The target was the DUF4932 domain-containing protein from Marinifilum fragile.

Target sequence: MPGNLWIDELYKALERYSSNRSKYPTLNDFMPEIIRIQNKLSADELLSEFKSNCPKIIRTSLKQGTNNVSTSLKEIIVEYDKPMASYGISDKGKQPKMDLEWQNKERTILCIRVELEPNTKYLLDFRSVFNEDKEGFPLLESFELDFTTGE

Starting minibinder sequence: SNEEKLKIVRVQKEFALGLGNMSYEEFLEMIEEAEKDGDDPEVIKRRRKIADVYEFLQEIEEYLEEQIENQ

Predicted starting complex, target first:
């Protein structure tokens, strides 16, 4: 339905348009096909539907802005509200040495194994477009998990 | 109306790039970096498809803008 499904339909339309220029000499000749693909939703309804389908990070084992995190902490758990196809952390801040893997088969629980240095401020920036569900919907907005270690 | 169709196309363009979380140039750079790093080829293929659709939507957008100007 929403998300990347309309991408697939538009891609097929692009192929048909490009491959059949004698039947569709101009884009105007092809516009009825484009209209069929766009559904009957208004622009506002389409935007609302898109936002409602975006995945969210719903829980982390370490809260944003936590201070005095122990350097003996070995893993951080991140939970998404739906199955994911990709994950990613930007290089927007200082990251610890880390290794990421899905903790469950459904890909909703991400385990980040870490090696933390003392007295260090870290940022794990889960950038929106790096974190896509199985249908290609990204996080609605980036999620920034900042924390500071203690001694 | 052509104005409503234009609004829909513009929403679709933003949708393709995560509602403005990434410029199209950044999107293409992300794909190129993923290819260099040997990332999942199915994800790369999907993102390249999205790029092609984005450019098609730009053509449709330009067409609709011209139609509206000529009304």
């Amino acid at each position: 339905m929403p998300g990347n499904l309309w991408i697939d339909e538009l891609y097929k339309a692009l192929e048909r348009y490009s491959s059949n220029r004698s039947k569709y000499p101009t884009l105007n000749d092809f516009m009825p096909e484009i209209i069929r693909i766009q559904n009957k939703l208004s622009a506002d309804e389409l935007l609302s539907e898109f936002k409602s389908n975006c995945p969210k990070i719903i829980r982390t084992s370490l809260k944003q802005g936590t201070n005095n995190v122990s350097t003996s902490l070995k893993e951080i758990i991140v939970e998404y509200d739906k199955p994911m196809a990709s994950y990613g952390i930007s290089d927007k801040g200082k990251q610890p040495k880390m290794d990421l893997e899905w903790q469950n088969k459904e890909r909703t629980i991400l385990c980040i194994r870490v090696e933390l240095e003392p007295n260090t401020k870290y940022l794990l920036d889960f950038r929106s477009v790096f974190n896509e569900d199985k249908e290609g919907f990204p996080l609605l907005e980036s999620f920034e998990l900042d924390f500071t270690t203690g001694e | 109306s052509n104005e409503e169709k234009l609004k829909i196309v513009r929403v679709q363009k933003e949708f393709a790039l995560g509602l403005g979380n990434m410029s199209y140039e950044e999107f293409l750079e992300m794909i190129e970096e993923a290819e260099k790093d040997g990332d999942d080829p199915e994800v790369i293929k999907r993102r390249r498809k999205i790029a092609d659709v984005y450019e098609f939507l730009q053509e449709i957008e330009e067409y609709l803008e011209e139609q509206i100007e000529n009304q």

All structures and binding effects described here came from computation, and none was measured.

The first trial was F15L, which I'd call a winner for predicted binding. In the binder's first helix, F15 had rested against the target's W6 and F50. Leucine kept both and added L46, so a smaller, branched side chain may have suited this hydrophobic patch better, although the binder's R46 lost its salt bridge to the target's D8. This design became the reference, the best so far and the basis for further mutations.

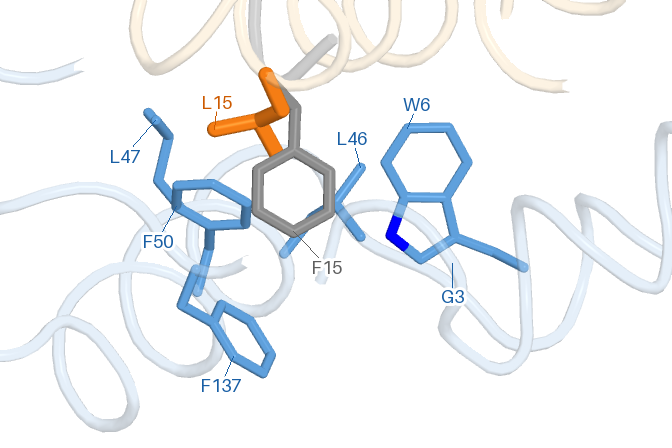
F15L beside the target's W6, L46 and F50, with the old side chain in gray, the new one in orange and target residues in blue. Each close-up shows one of several predicted models, with close polar atoms joined by dashes; only those that persist from model to model count as bonds in the text.

G18A was evaluated next and neither helped nor hurt predicted binding. This loop glycine had only grazed the target's S128 and P138, whereas alanine's methyl settled against V129 and P138. The added contact brought no clear benefit, and glycine stayed.

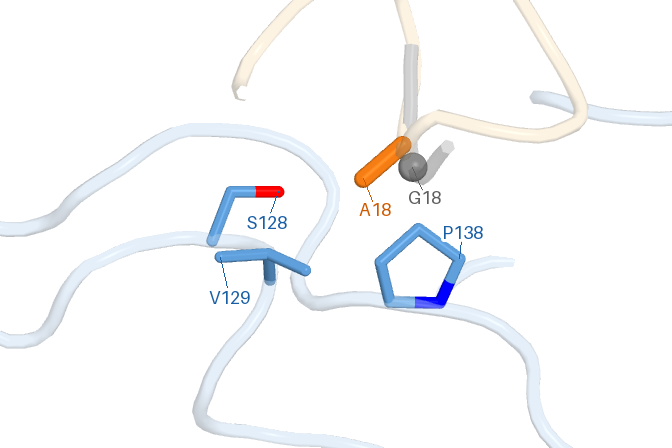
G18A with the target's S128, V129 and P138.

Y63P appeared to impair modelled binding severely. Y63, in the binder's third helix, had hydrogen-bonded to the target's N28 and lain against N28 and M31. Proline made only glancing contact with L27 and N28. Lacking a backbone NH, it may also have disturbed the helix.

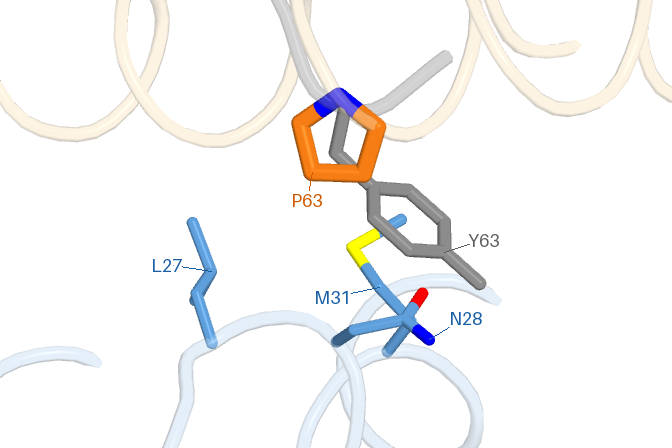
Y63P with the target's L27, N28 and M31.

Were V53D adopted, the prediction was that the target would be held far more weakly. V53, midway along the third helix, had nestled against the target's L10 and Y11. Aspartate hydrogen-bonded to Y11 and the M1 backbone but lost L10. Those bonds probably could not repay the cost of placing a charge in a hydrophobic site.

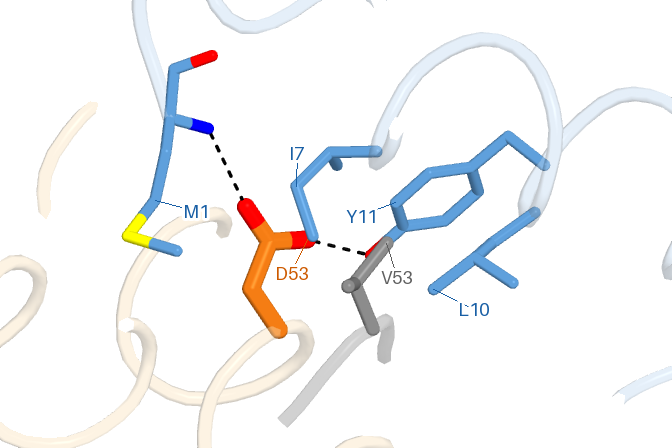
V53D with the target's M1, L10 and Y11.

As a variant of the reference, V53A was a much weaker predicted binder. Alanine touched the target's I7 and L10 but no longer reached Y11. Being nonpolar was evidently not enough, and the site seemed to need valine's bulk too.

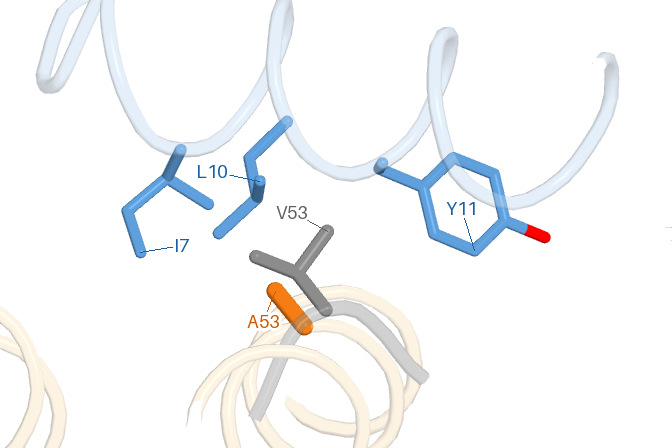
V53A with the target's I7, L10 and Y11.

The computation placed L19I below the reference. From the loop after the first helix, L19 had reached the target's F50, K51 and L140. Isoleucine kept the first two but lost L140, suggesting that branching closer to the backbone fitted less well. Leucine was retained.

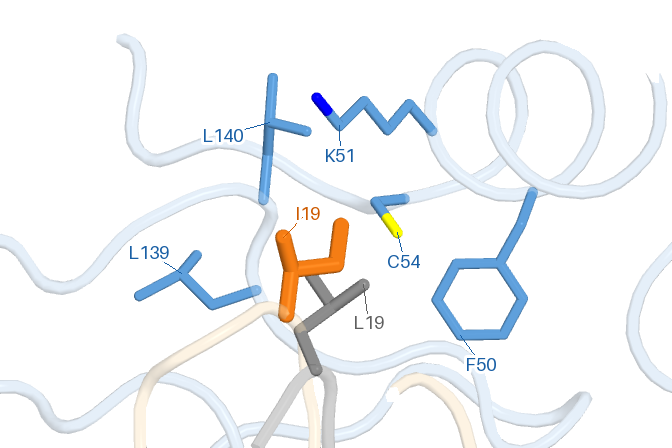
L19I with the target's F50, K51 and L140.

I'd count I50N as a gain in predicted binding. Isoleucine and asparagine both lay against the target's I7 from the third helix, so the local contacts did not explain the result. Elsewhere, the binder's F27 and M30 gained contact with the target's V129, while its N21 lost some contacts, hinting at a small shift in seating. The reference now carried F15L and I50N.

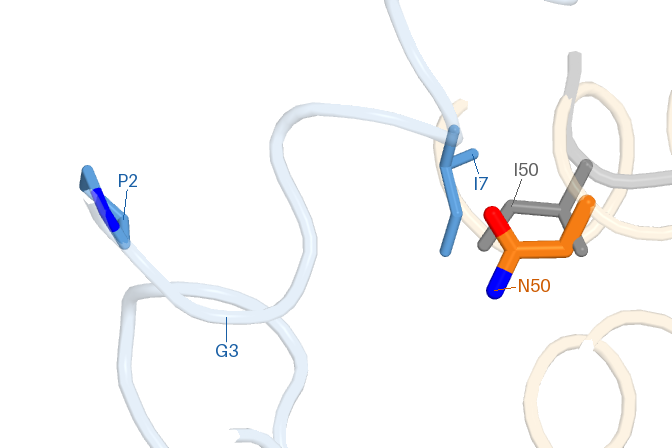
I50N with the target's P2, G3 and I7.

When Q12M was evaluated, it hurt predicted binding badly. Q12, in the first helix, had leaned on the target's W6 and L46 while hydrogen-bonding to Q38. Methionine preserved the packing but could not make that bond, which pointed to the amide as important. The binder's F27 and M30 also came away from the target's V129.

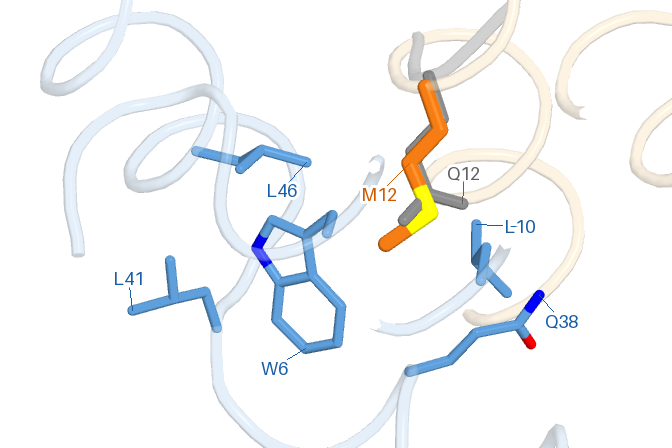
Q12M with the target's W6, Q38 and L46.

N21H appeared to leave modelled binding essentially unchanged. This loop residue hydrogen-bonded to the target's R127 through its own backbone, and histidine did likewise. That probably made the side chain a minor consideration, and asparagine stayed.

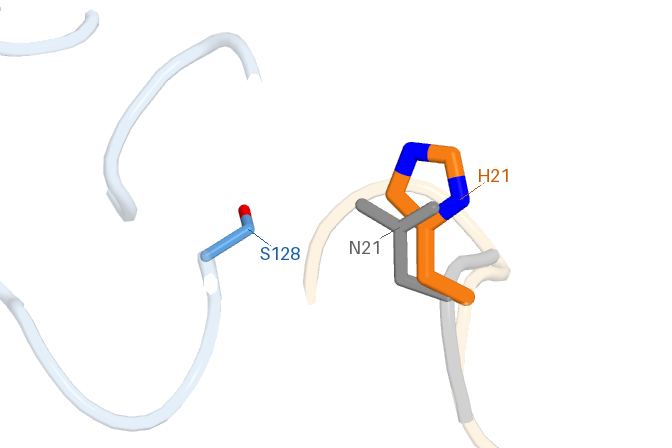
N21H beside the target's S128.

With G18K in place, the target was expected to be held about as tightly as before. Where glycine had offered almost nothing, lysine lay along the target's V129 and P138, formed a salt bridge with E132 and hydrogen-bonded to the G136 backbone. However, the binder's E26 lost its salt bridge to the target's R127, and its M22 and F27 left V129. Gains and losses may have cancelled, and the mutation was not kept.

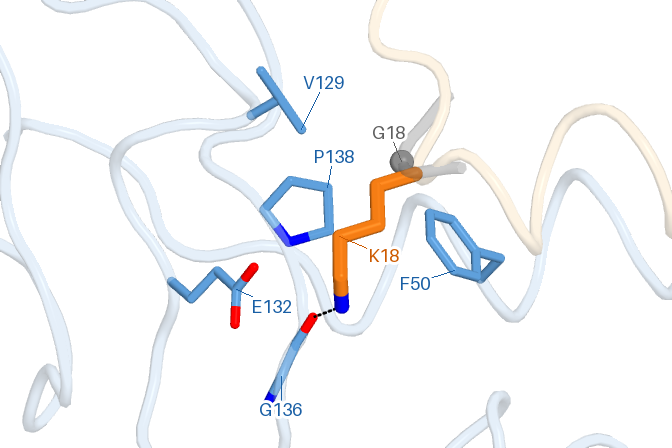
G18K with the target's V129, E132, G136 and P138.

V53M was a weaker predicted binder than the reference, though the drop was not severe. Methionine kept valine's contacts with the target's L10 and Y11 and added M1, but the binder's N50 and D52 lost their contacts with the target's I7 and Y11, respectively. The hydrogen bond from binder Q12 to target Q38 also went. The longer side chain may have crowded a site that valine already filled.

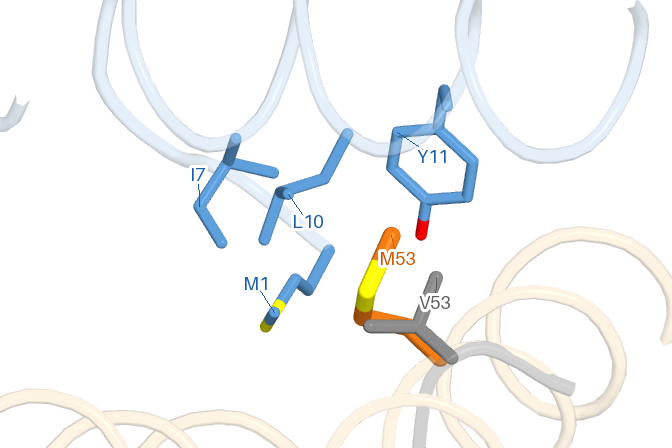
V53M with the target's M1, L10 and Y11.

Y63I came out level with the reference in predicted binding and was not adopted. Isoleucine gave up the hydrogen bond to the target's N28 but covered L27, N28 and M31. That bond therefore seemed dispensable, and proline's earlier cost more likely reflected lost packing or helix distortion.

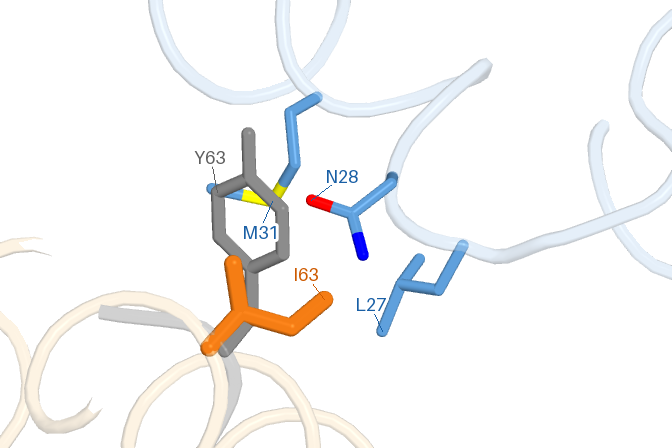
Y63I with the target's L27, N28 and M31.

I'd call N50E a heavy loser for predicted binding. Asparagine had sat against the target's I7, whereas glutamate lost that contact and merely brushed M1. Since a polar amide had been welcome here, the likelier problem was negative charge near a hydrophobic residue and its acidic neighbour, D8.

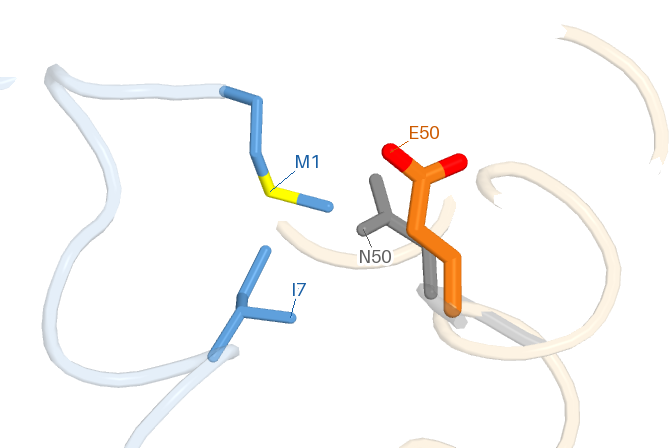
N50E with the target's M1 and I7.

On evaluation, N50H made no real difference to predicted binding. Histidine kept asparagine's contact with the target's I7. Both are polar and largely uncharged, which may be what this position preferred over isoleucine or glutamate. Asparagine remained in the reference.

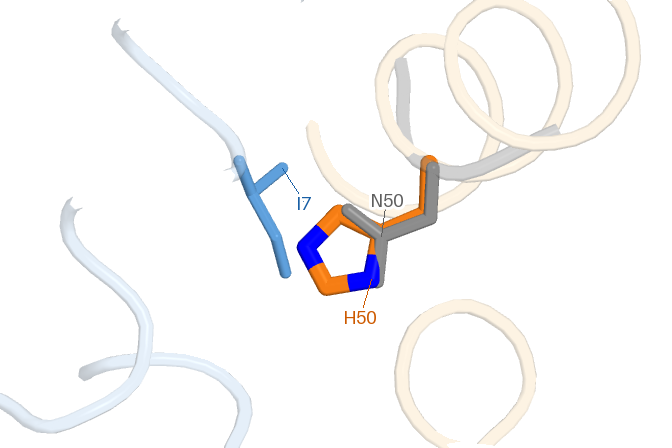
N50H beside the target's I7.

R46Q appeared to weaken modelled binding sharply. In the reference, this third-helix arginine formed a salt bridge with the target's E132 and lay against G136 in the same loop. Glutamine, shorter and neutral, found no lasting partner, and the salt bridge from binder E26 to target R127 disappeared too. Arginine's charge and reach probably both mattered.

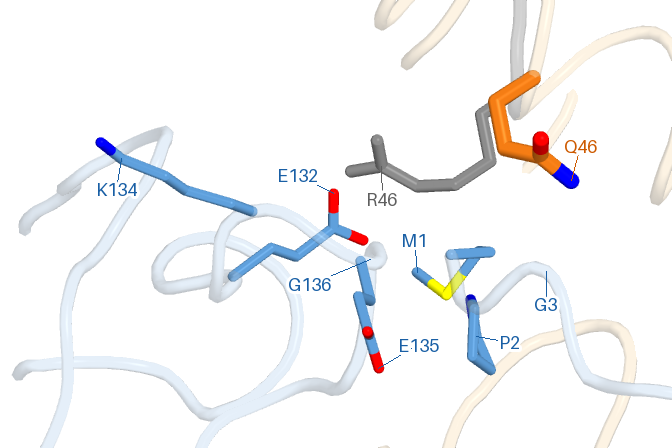
R46Q with the target's E132, E135 and G136.

Had K49F been adopted, the predicted hold on the target would have been far weaker. K49, a turn further along that helix, had paired its charge with the target's D8 while resting against Y11. Phenylalanine kept only the Y11 contact, and the binder's F56 lost touch with the target's Y17 and F30. An aromatic ring seemed a poor substitute for the salt bridge.

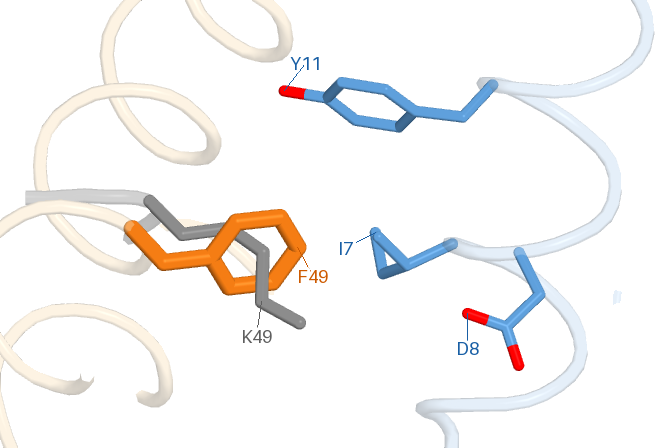
K49F with the target's I7, D8 and Y11.

Compared with the reference, Q12G was a far poorer predicted binder. Glycine lost the hydrogen bond to the target's Q38 and the packing against L46, and scarcely met W6. It may also have loosened the first helix. The missing Q38 bond was shared with Q12M, strengthening the case for glutamine.

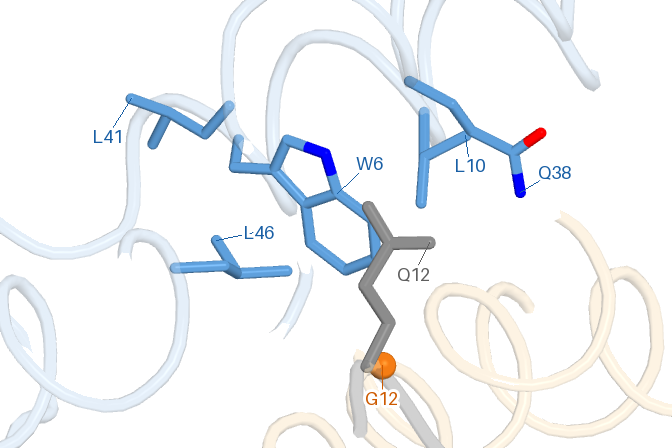
Q12G with the target's W6, Q38 and L46.

The calculation put K5Y on a par with the reference. Near the start of the first helix, lysine and tyrosine each rested on the target's I35. Either a carbon chain or a ring apparently sufficed for this contact, and lysine stayed.

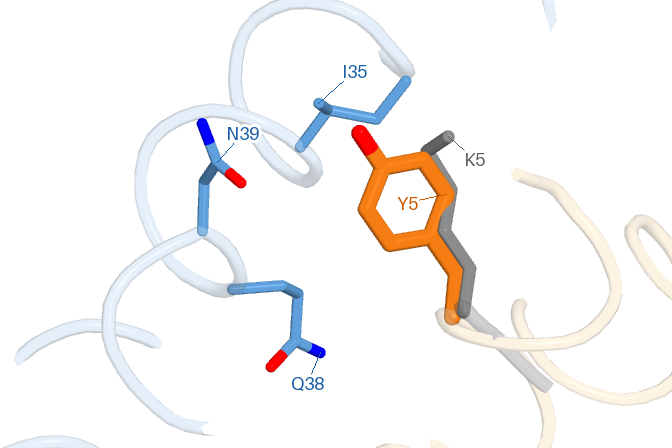
K5Y with the target's I35, Q38 and N39.

I'd count F56W as a loss for predicted binding. From the third helix, F56 had occupied a hydrophobic pocket lined by the target's A13, L14, Y17, L27, F30 and I34. Tryptophan gained L10 but lost Y17, suggesting that the larger ring had to sit differently and fitted less well. Phenylalanine was retained.

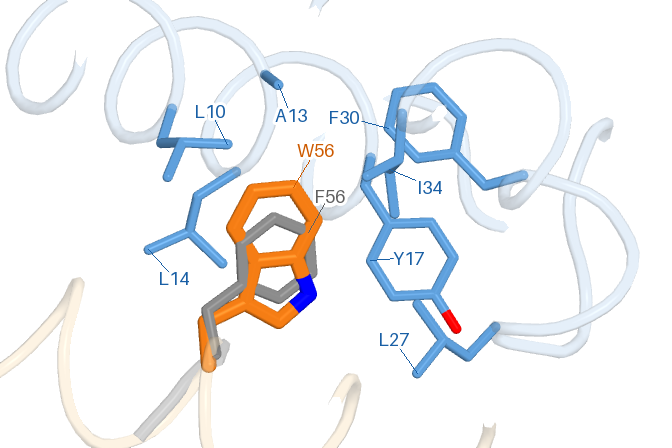
F56W with the target's L10, A13, L14, Y17, L27, F30 and I34.

The best design overall carried just F15L and I50N. It was predicted to bind far better than the starting design, and its interface was modelled with confidence.

Final sequence: SNEEKLKIVRVQKELALGLGNMSYEEFLEMIEEAEKDGDDPEVIKRRRKNADVYEFLQEIEEYLEEQIENQ

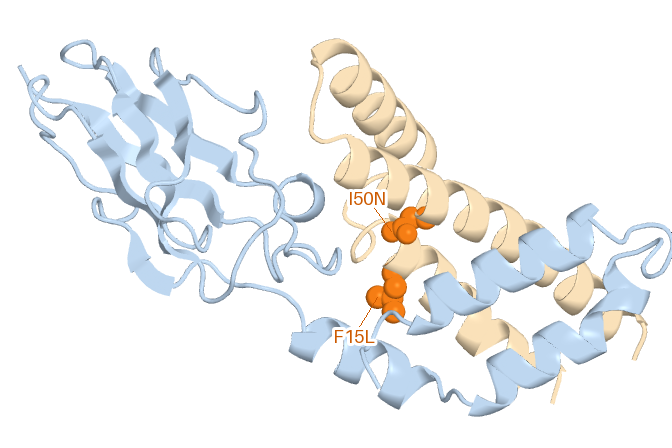
The final complex, with the target in pale blue, the binder in pale orange and the side chains that differ from the start as orange spheres.

Taken together, the predictions favored closely fitted hydrophobic side chains on the binder: L15 against the target's W6, L46 and F50; L19 reaching F50 and L140; V53 against L10 and Y11; and F56 in the pocket around L14, F30 and I34. Extra bulk at binder positions 53 and 56 was disfavored, as were a smaller or acidic residue at 53 and isoleucine at 19.

Around this packing, the predictions favored keeping the binder's Q12 for its hydrogen bond to the target's Q38, and the positive charges of R46 and K49 for the target's E132 and D8. Binder position 50, beside the target's I7, did best with asparagine or histidine and poorly with glutamate. Position 63 accepted tyrosine or isoleucine against the target's N28 and M31, but not proline. Positions 5, 18 and 21 tolerated the mutations tried, though none improved predicted binding, even when it added contacts.